The target is an MmcQ/YjbR family DNA-binding protein from Campylobacter.

Target sequence: MMPVRKRVFSYIEEKFGSQGERIFDKHPEFAVFRHAKNRKWFAVFMRVDGGKLGLKSAHELEILNLKCKPDLAAILRDGDQILPAYHMNKKHWISVNLSSKIAPGQVEDLIDLSFELTR

Starting nanobody, numbered sequentially along the chain: QVQLVESGGGMVQPGGSLRLSCAASGFTFSDYAMSWVRRAPGKGPEWVSYIFRKLGIGLYADSVKGRFTISRDNAKNTLYLQMNSLKPEDTALYYCARILLAYRDPDYWGQGTQVTVSS

In silico complex, binder last:
């Protein structure tokens, strides 16, 4: 069974042709996915302590930051699967908790939206 | 082989309601996001609404927000648009559209169903 990170990276690479770029010197495991032409970020993978995400868990969690419509982001935030964006603008971004039970199809739906919103 | 067949249009007075249906065949319906698009007389296509394949949440153009509700039944391969508080400016040919990449990239349309709102 493939780790969630590998499934997500493969989905983005295969569907959108975007390779994860490692641009954070102090966090070599973080990855940024950009559009080829305009170089805008549409997805950011991070590993973040659950406490920094407002959760009670001490475990490090994998998140995917995605751009989202502000109204939809407000509806989606549930404090578990969809969190207020870490590190990014909280009005226009969400953090998808890849360590949660979120369904792969839902993650893919949100990735597709972020790609469109940053085109 | 892909078929999208819209129905449920008709004539209605301002303030009335209609429910549009779109029967899908020739593809795995649950794998695709779907949209409603309309074309008013003498105008180009206007995006109306979009629904994710798995999230169960709809997105709406500002002109219809609060009045229209998009939904889908994946077991019946059917897309719906509930239209309430109809206005003369809602008069248009309404198309069901399959979405290829993101909510604005349709690859197949149906024949459309006519909605006419007049006194």
């Amino acid at each position: 069974m493939m780790p969630v990170r590998k499934r997500v990276f493969s989905y983005i690479e295969e569907k959108f042709g975007s390779q994860g770029e490692r641009i954070f010197d102090k966090h070599p495991e973080f990855a940024v996915f950009r559009h080829a032409k305009n170089r805008k970020w549409f997805a950011v993978f991070m590993r973040v302590d659950g406490g920094k995400l407002g959760l009670k868990s001490a475990h490090e969690l994998e998140i995917l930051n995605l751009k989202c419509k502000p109204d939809l982001a407000a509806i989606l935030r549930d404090g578990d699967q969809i969190l207020p964006a870490y590190h990014m603008n909280k009005k226009h971004w969400i953090s998808v908790n890849l360590s949660s039970k979120i369904a792969p199809g839902q993650v893919e739906d949100l990735i597709d939206l972020s790609f469109e919103l940053t085109r | 082989q892909v078929q999208l067949v819209e129905s449920g249009g008709g004539m209605v007075q301002p303030g009335g309601s209609l429910r549009l249906s779109c029967a899908a065949s020739g593809f795995t319906f649950s794998d695709y996001a779907m949209s409603w698009v309309r074309r008013a007389p003498g105008k180009g296509p206007e995006w109306v609404s979009y629904i994710f394949r798995k999230l169960g949440i709809g997105l709406y153009a500002d002109s219809v927000k609060g009045r229209f509700t998009i939904s889908r039944d994946n077991a019946k391969n059917t897309l719906y648009l509930q239209m309430n508080s109809l206005k003369p400016e809602d008069t248009a040919l309404y198309y069901c559209a399959r979405i290829l990449l993101a909510y604005r990239d349709p690859d197949y349309w149906g024949q459309g169903t006519q909605v006419t709102v007049s006194s």

The structures here are computed, so every effect on binding should be read as a prediction rather than a measurement.

The first step is R53N, in the binder's CDR2, where the arginine forms salt bridges with target E108 and D109 and also rests against D109. Relative to the starting design, predicted binding deteriorates. The variant has no reliable pose to inspect, but a short, neutral asparagine is probably a poor substitute for a positive charge beside these carboxylates. The start remains the running best.

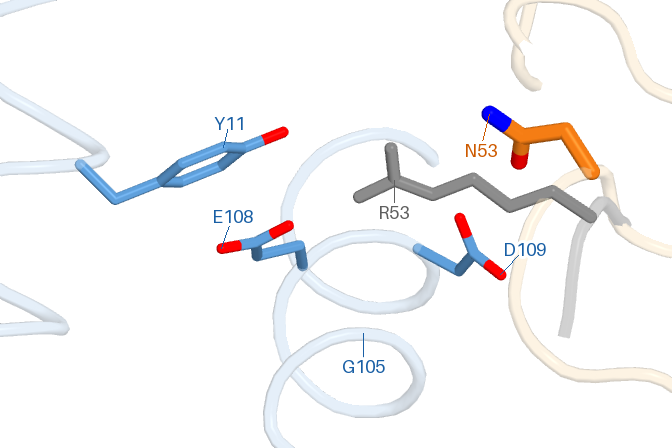
R53N, with the old side chain in gray, the new one in orange and target Y11, G105, E108 and D109 in blue. These views use one predicted model apiece and draw its polar contacts as dashes; the text counts only contacts that most of the models share.

Next door, F52W enlarges a binder ring that lies against target L72, D109 and L113. This binder is predicted to underperform the running best, and F52 stays. Its placement on the target is uncertain, so we can only suspect that the indole is too bulky for the space between the leucines.

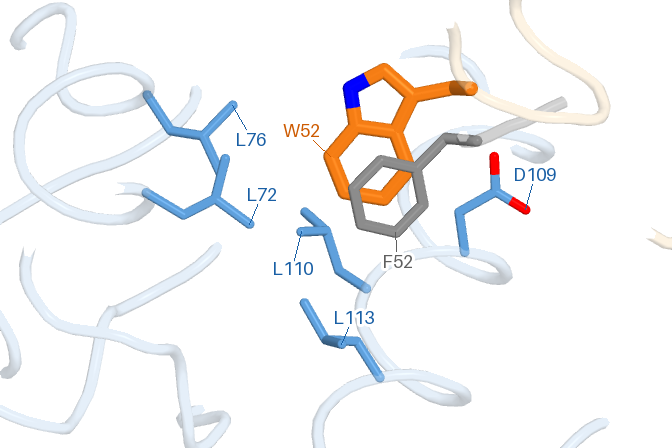
F52W among target L72, L76, D109, L110 and L113.

In CDR3, A102Y puts a large aromatic in place of an alanine that only grazes target E116. Interaction with the target is expected to be disfavoured, and the mutation is dropped. No dependable pose emerges; the tyrosine may simply be hard to accommodate at this point in the loop.

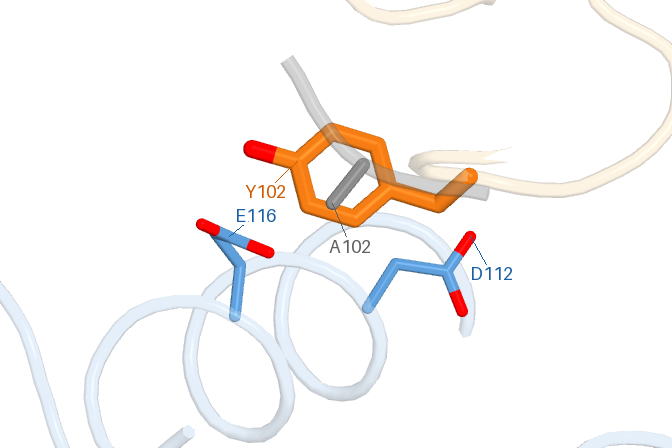
A102Y beside target D112 and E116.

R53T replaces the arginine that pairs with target E108 and D109 with a small, branched polar residue. Versus the running best, it is predicted to bind worse, so R53 stays. The new contacts cannot be assigned with confidence, but threonine, like asparagine, lacks the reach and charge those salt bridges would need.

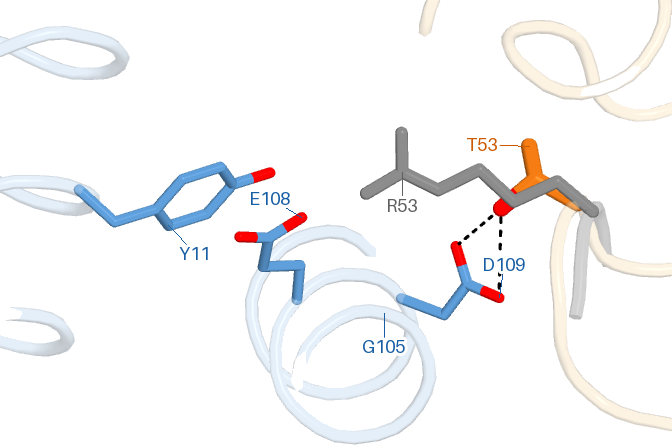
R53T with target Y11, G105, E108 and D109.

K54H changes a CDR2 lysine that sits against target G105 and hydrogen-bonds through its backbone to target D109. Predicted recognition of the target is greatly improved, and this variant becomes the running best. The histidine keeps both interactions and adds packing against D109. A compact ring plausibly settles better than a flexible lysine on the helix surface left open by the glycine.

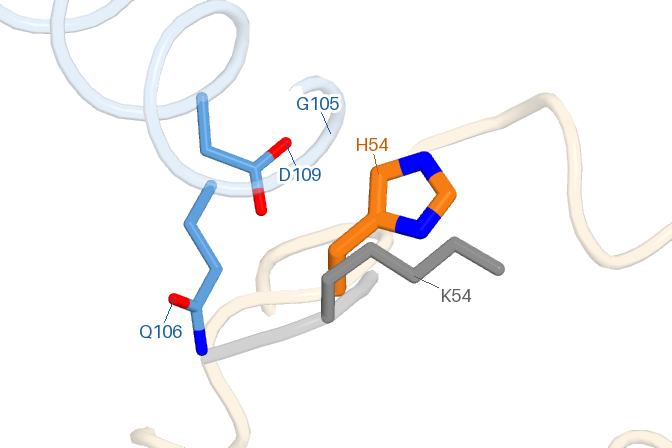
K54H against target G105, Q106 and D109.

With H54 in place, the next step is R53Y. In this background the arginine hydrogen-bonds to target Y11 and makes salt bridges with target E108, D109 and D112, while lying near the like charge of target K15. Relative to the running best, computed binding deteriorates sharply, and the arginine is retained. There is no trustworthy pose, though removing the cation from an acidic cluster is a likely cause.

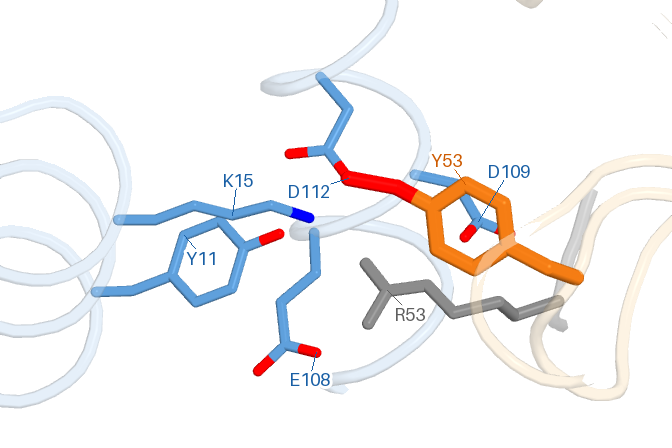
R53Y near target Y11, K15, E108, D109 and D112.

R53W puts a larger ring in place of the same arginine, with its links to target Y11, E108, D109 and D112. The binder is predicted to fall far short of the running best and is set aside. Again the model cannot place it with confidence. Aromatic surface apparently does not make up for the lost charge pairing.

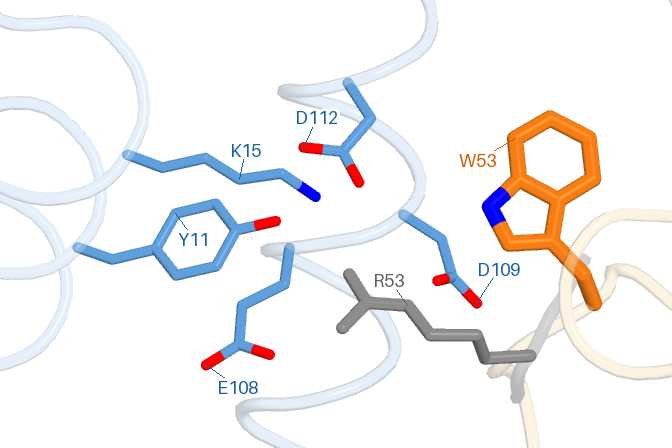
R53W near target Y11, K15, E108, D109 and D112.

Y103F removes the hydroxyl from a CDR3 tyrosine that, in the running best, leans on target E116. Interaction with the target is expected to be essentially unaffected, and Y103 is kept. The phenylalanine still meets E116, although binder F52 loses its contact with target L72. The hydroxyl seems to contribute little.

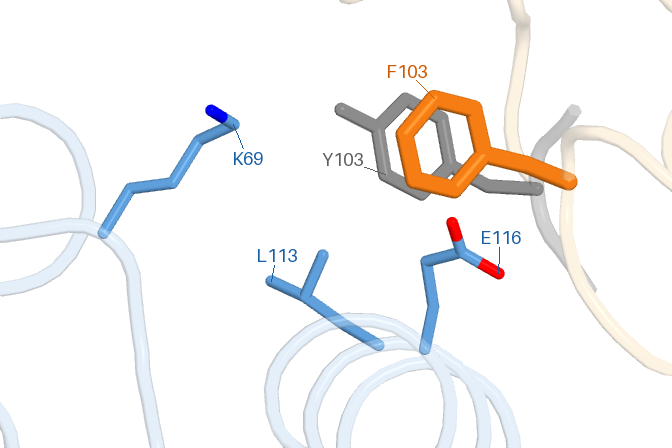
Y103F with target K69, L113 and E116.

F52L swaps the ring that touches target L72, D109 and L113 for a smaller aliphatic side chain. Versus the running best, it is predicted to bind far worse, so F52 remains. The leucine keeps the contact with D109 but no longer engages either target leucine. Taken with F52W, this suggests a site sensitive to size and shape, where phenylalanine spans the gap without crowding it.

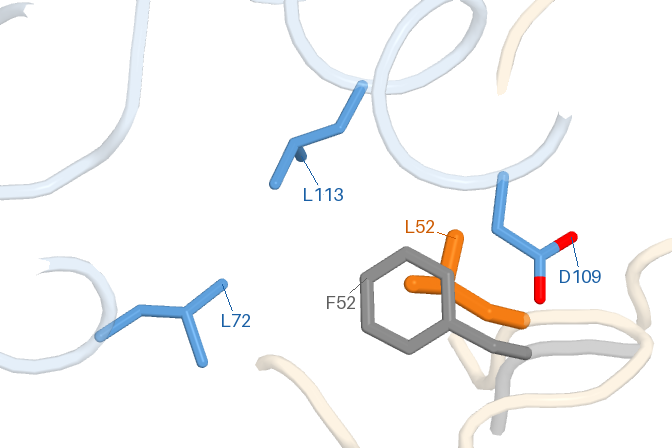
F52L beside target L72, D109 and L113.

Over in CDR1, D31S changes an aspartate that has no persistent contact with the target. Modelled recognition is about equal to that of the running best, and the mutation is not carried forward. The serine finds no steady partner either, as one would expect of a position outside the working interface.

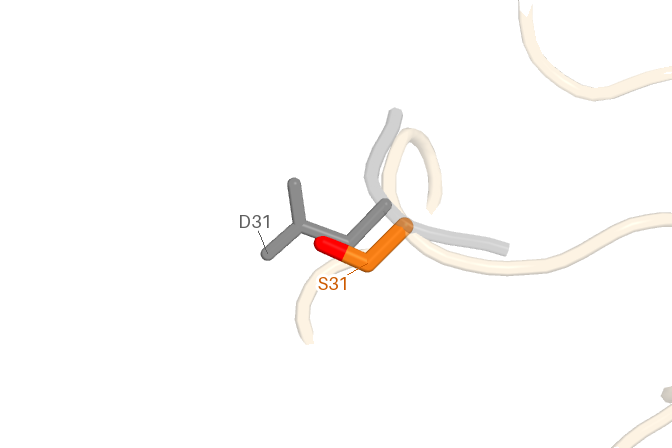
D31S, with no target residue close enough to be drawn.

A102P introduces a proline into CDR3, where the alanine now rests on target E116. Predicted binding improves, and the variant, carrying both K54H and A102P, becomes the running best. The proline contacts target D112 and L113 as well as E116, and the interface shifts around it. Binder L101 gains packing on target D112 and E116, and binder I57 on target L76. In exchange, binder R53, L59 and Y103 give up their respective interactions with target E108, K69 and E116. Proline probably offers a compact surface to the helix while restraining the loop in a shape that presents L101 well.

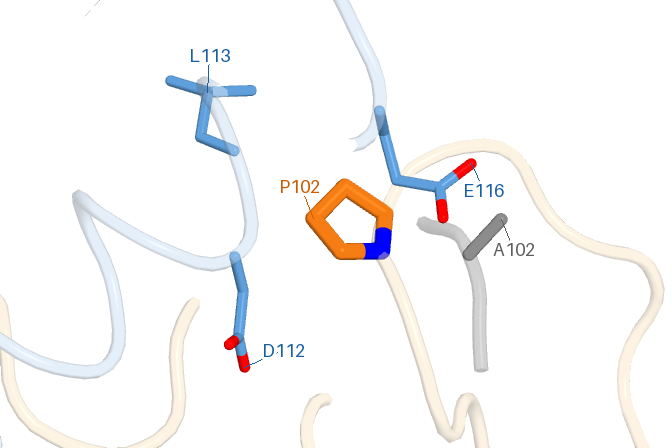
A102P with target D112, L113 and E116, the old binder laid onto the new pose.

Further along CDR3, R104S shortens an arginine that lies against target E116 and R119, forming a salt bridge with the former despite the like charge of the latter. The binder is predicted to underperform the running best, and R104 stays. The serine makes no lasting contact, and binder Y103 loses its packing on target L113. The arginine's salt bridge and packing appear to outweigh any repulsion from R119.

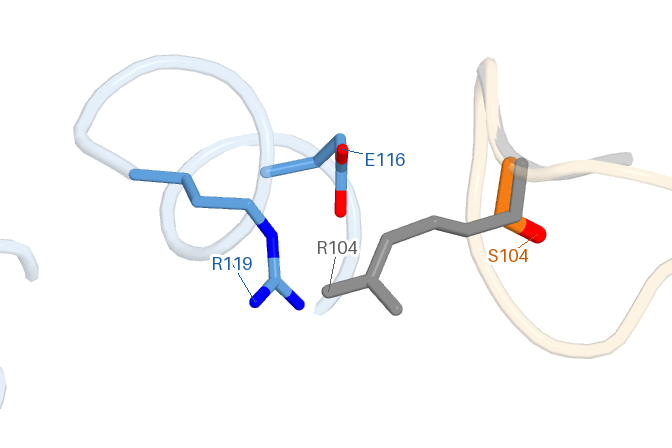
R104S beside target E116 and R119.

L101W enlarges the CDR3 leucine that nestles against target F16, D112 and E116. Interaction with the target is expected to be strongly disfavoured, so the leucine is retained. The tryptophan loses those contacts and lies against target K15 instead. Most likely the indole cannot fit where the leucine sits and is displaced.

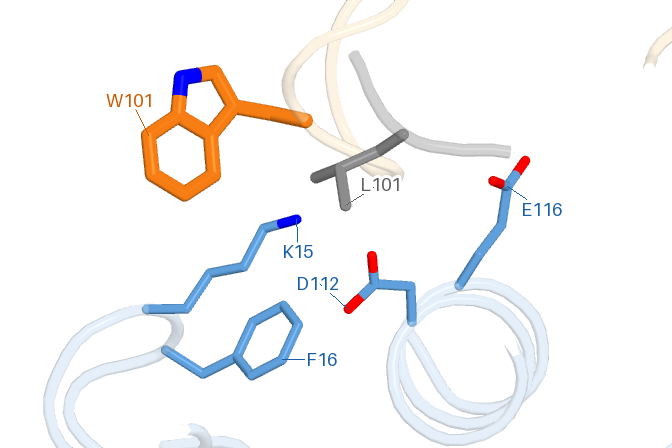
L101W among target K15, F16, D112 and E116.

Back in CDR2, I57L moves the branch point of a side chain that touches target L72 and L76. Predicted recognition is improved over the running best, and I57L is carried forward with K54H and A102P. The leucine keeps both contacts and also reaches target I75. Elsewhere, binder H54 picks up target Q106, while binder Y103 eases away from target K69 and L113. Since the two isomers are alike in size and hydrophobicity, the gain probably reflects a better match of shape to this nonpolar patch.

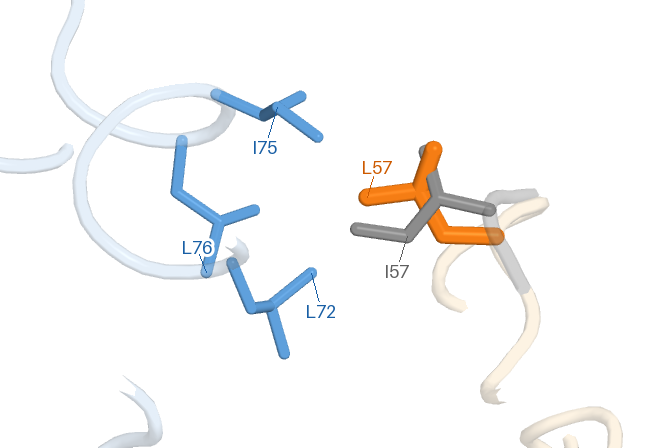
I57L against target L72, I75 and L76.

Y103K puts a positive charge in place of a tyrosine that now only brushes target K69, L113, E116, L117 and R119. Versus the running best, it is predicted to bind far worse, and Y103 stays. The lysine makes just a glancing contact with R119, while binder L101 loses its packing on target E116 and binder R104 its packing on target R119. The tyrosine's own light contacts do not explain so large a loss. Given that phenylalanine is tolerated, the ring may support the loop's conformation, or a cation may be unwelcome near target K69 and R119.

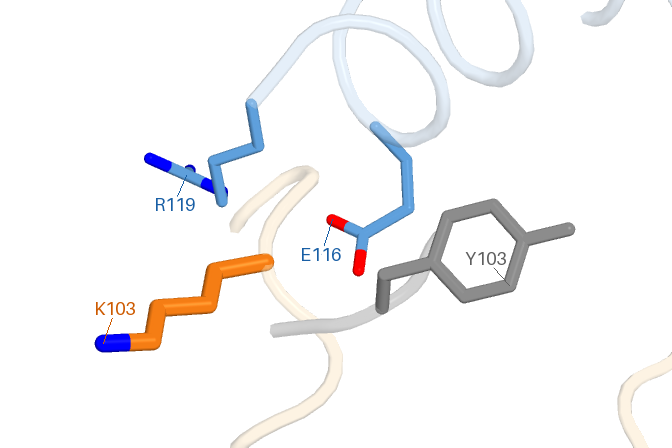
Y103K with target E116 and R119, the old binder laid onto the new pose.

R53H replaces the arginine that, at this stage, hydrogen-bonds to target Y11 and pairs with target D109 and D112, close to target K15. Computed recognition is much poorer than in the running best, and the arginine is kept. The histidine manages a hydrogen bond to D109, but the salt bridges and the link to Y11 are gone. Being shorter and mostly neutral, it probably suffers for the same reason as the other replacements here.

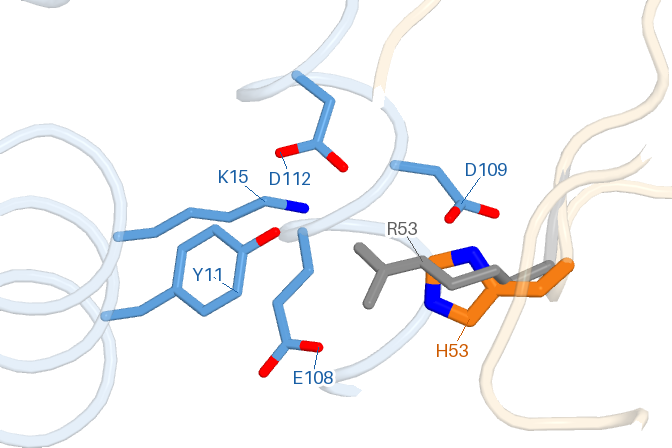
R53H near target Y11, K15, E108, D109 and D112.

P102Y exchanges the proline lying on target D112, L113 and E116 for a tyrosine. Relative to the running best, predicted binding deteriorates, and P102 remains. The tyrosine sits further along the helix, on target F115, E116 and R119. Binder L59 and Y103 regain target K69 and E116 respectively, but binder L101 loses its packing on target D112 and E116, and binder R104 its packing on E116. The large ring seems to find its contacts at its neighbours' expense, which would also fit the result for A102Y.

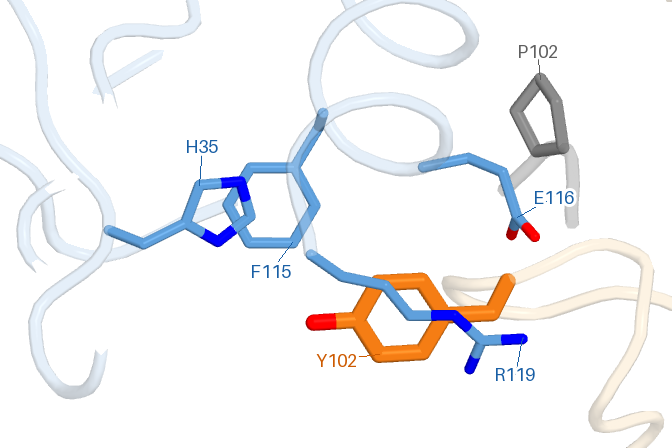
P102Y with target H35, F115, E116 and R119, the old binder laid onto the new pose.

The best design of the series carries K54H, I57L and A102P. It is predicted to bind far better than the start, and its interface is modelled with confidence.

Final sequence: QVQLVESGGGMVQPGGSLRLSCAASGFTFSDYAMSWVRRAPGKGPEWVSYIFRHLGLGLYADSVKGRFTISRDNAKNTLYLQMNSLKPEDTALYYCARILLPYRDPDYWGQGTQVTVSS

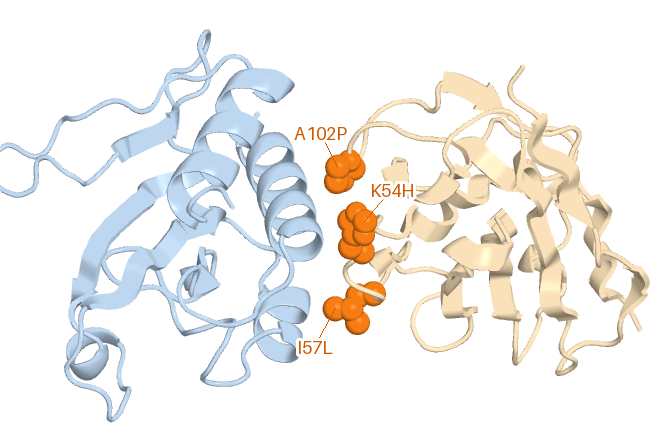
The whole final complex, with the target in pale blue, the binder in pale orange and the side chains that differ from the start as orange spheres.

For this target, the predictions favour a binder that uses CDR2 and CDR3 to cover an acidic helical face, around D109, D112 and E116, together with the nonpolar side chains beside it. In CDR2 they favour arginine at 53, whose long, charged side chain reaches target D109, D112 and Y11, and phenylalanine at 52, against target L72 and L113. Histidine is preferred to lysine at 54, over target G105, and leucine to isoleucine at 57, on target L72, I75 and L76. Binder L55 packs against target Q106, D109 and L110, and framework K65 pairs with target D71, though neither is tested by mutation.

In CDR3 the predictions favour leucine at 101 against target F16, a compact proline at 102 on the helix, and arginine at 104 to pair with target E116. Position 103 does about equally well with tyrosine or phenylalanine, and CDR1 position 31 with aspartate or serine. The changes they argue against are removing either interface arginine, making the side chain at 52 larger or smaller, putting bulky aromatics at 101 or 102, and replacing the ring at 103 with lysine.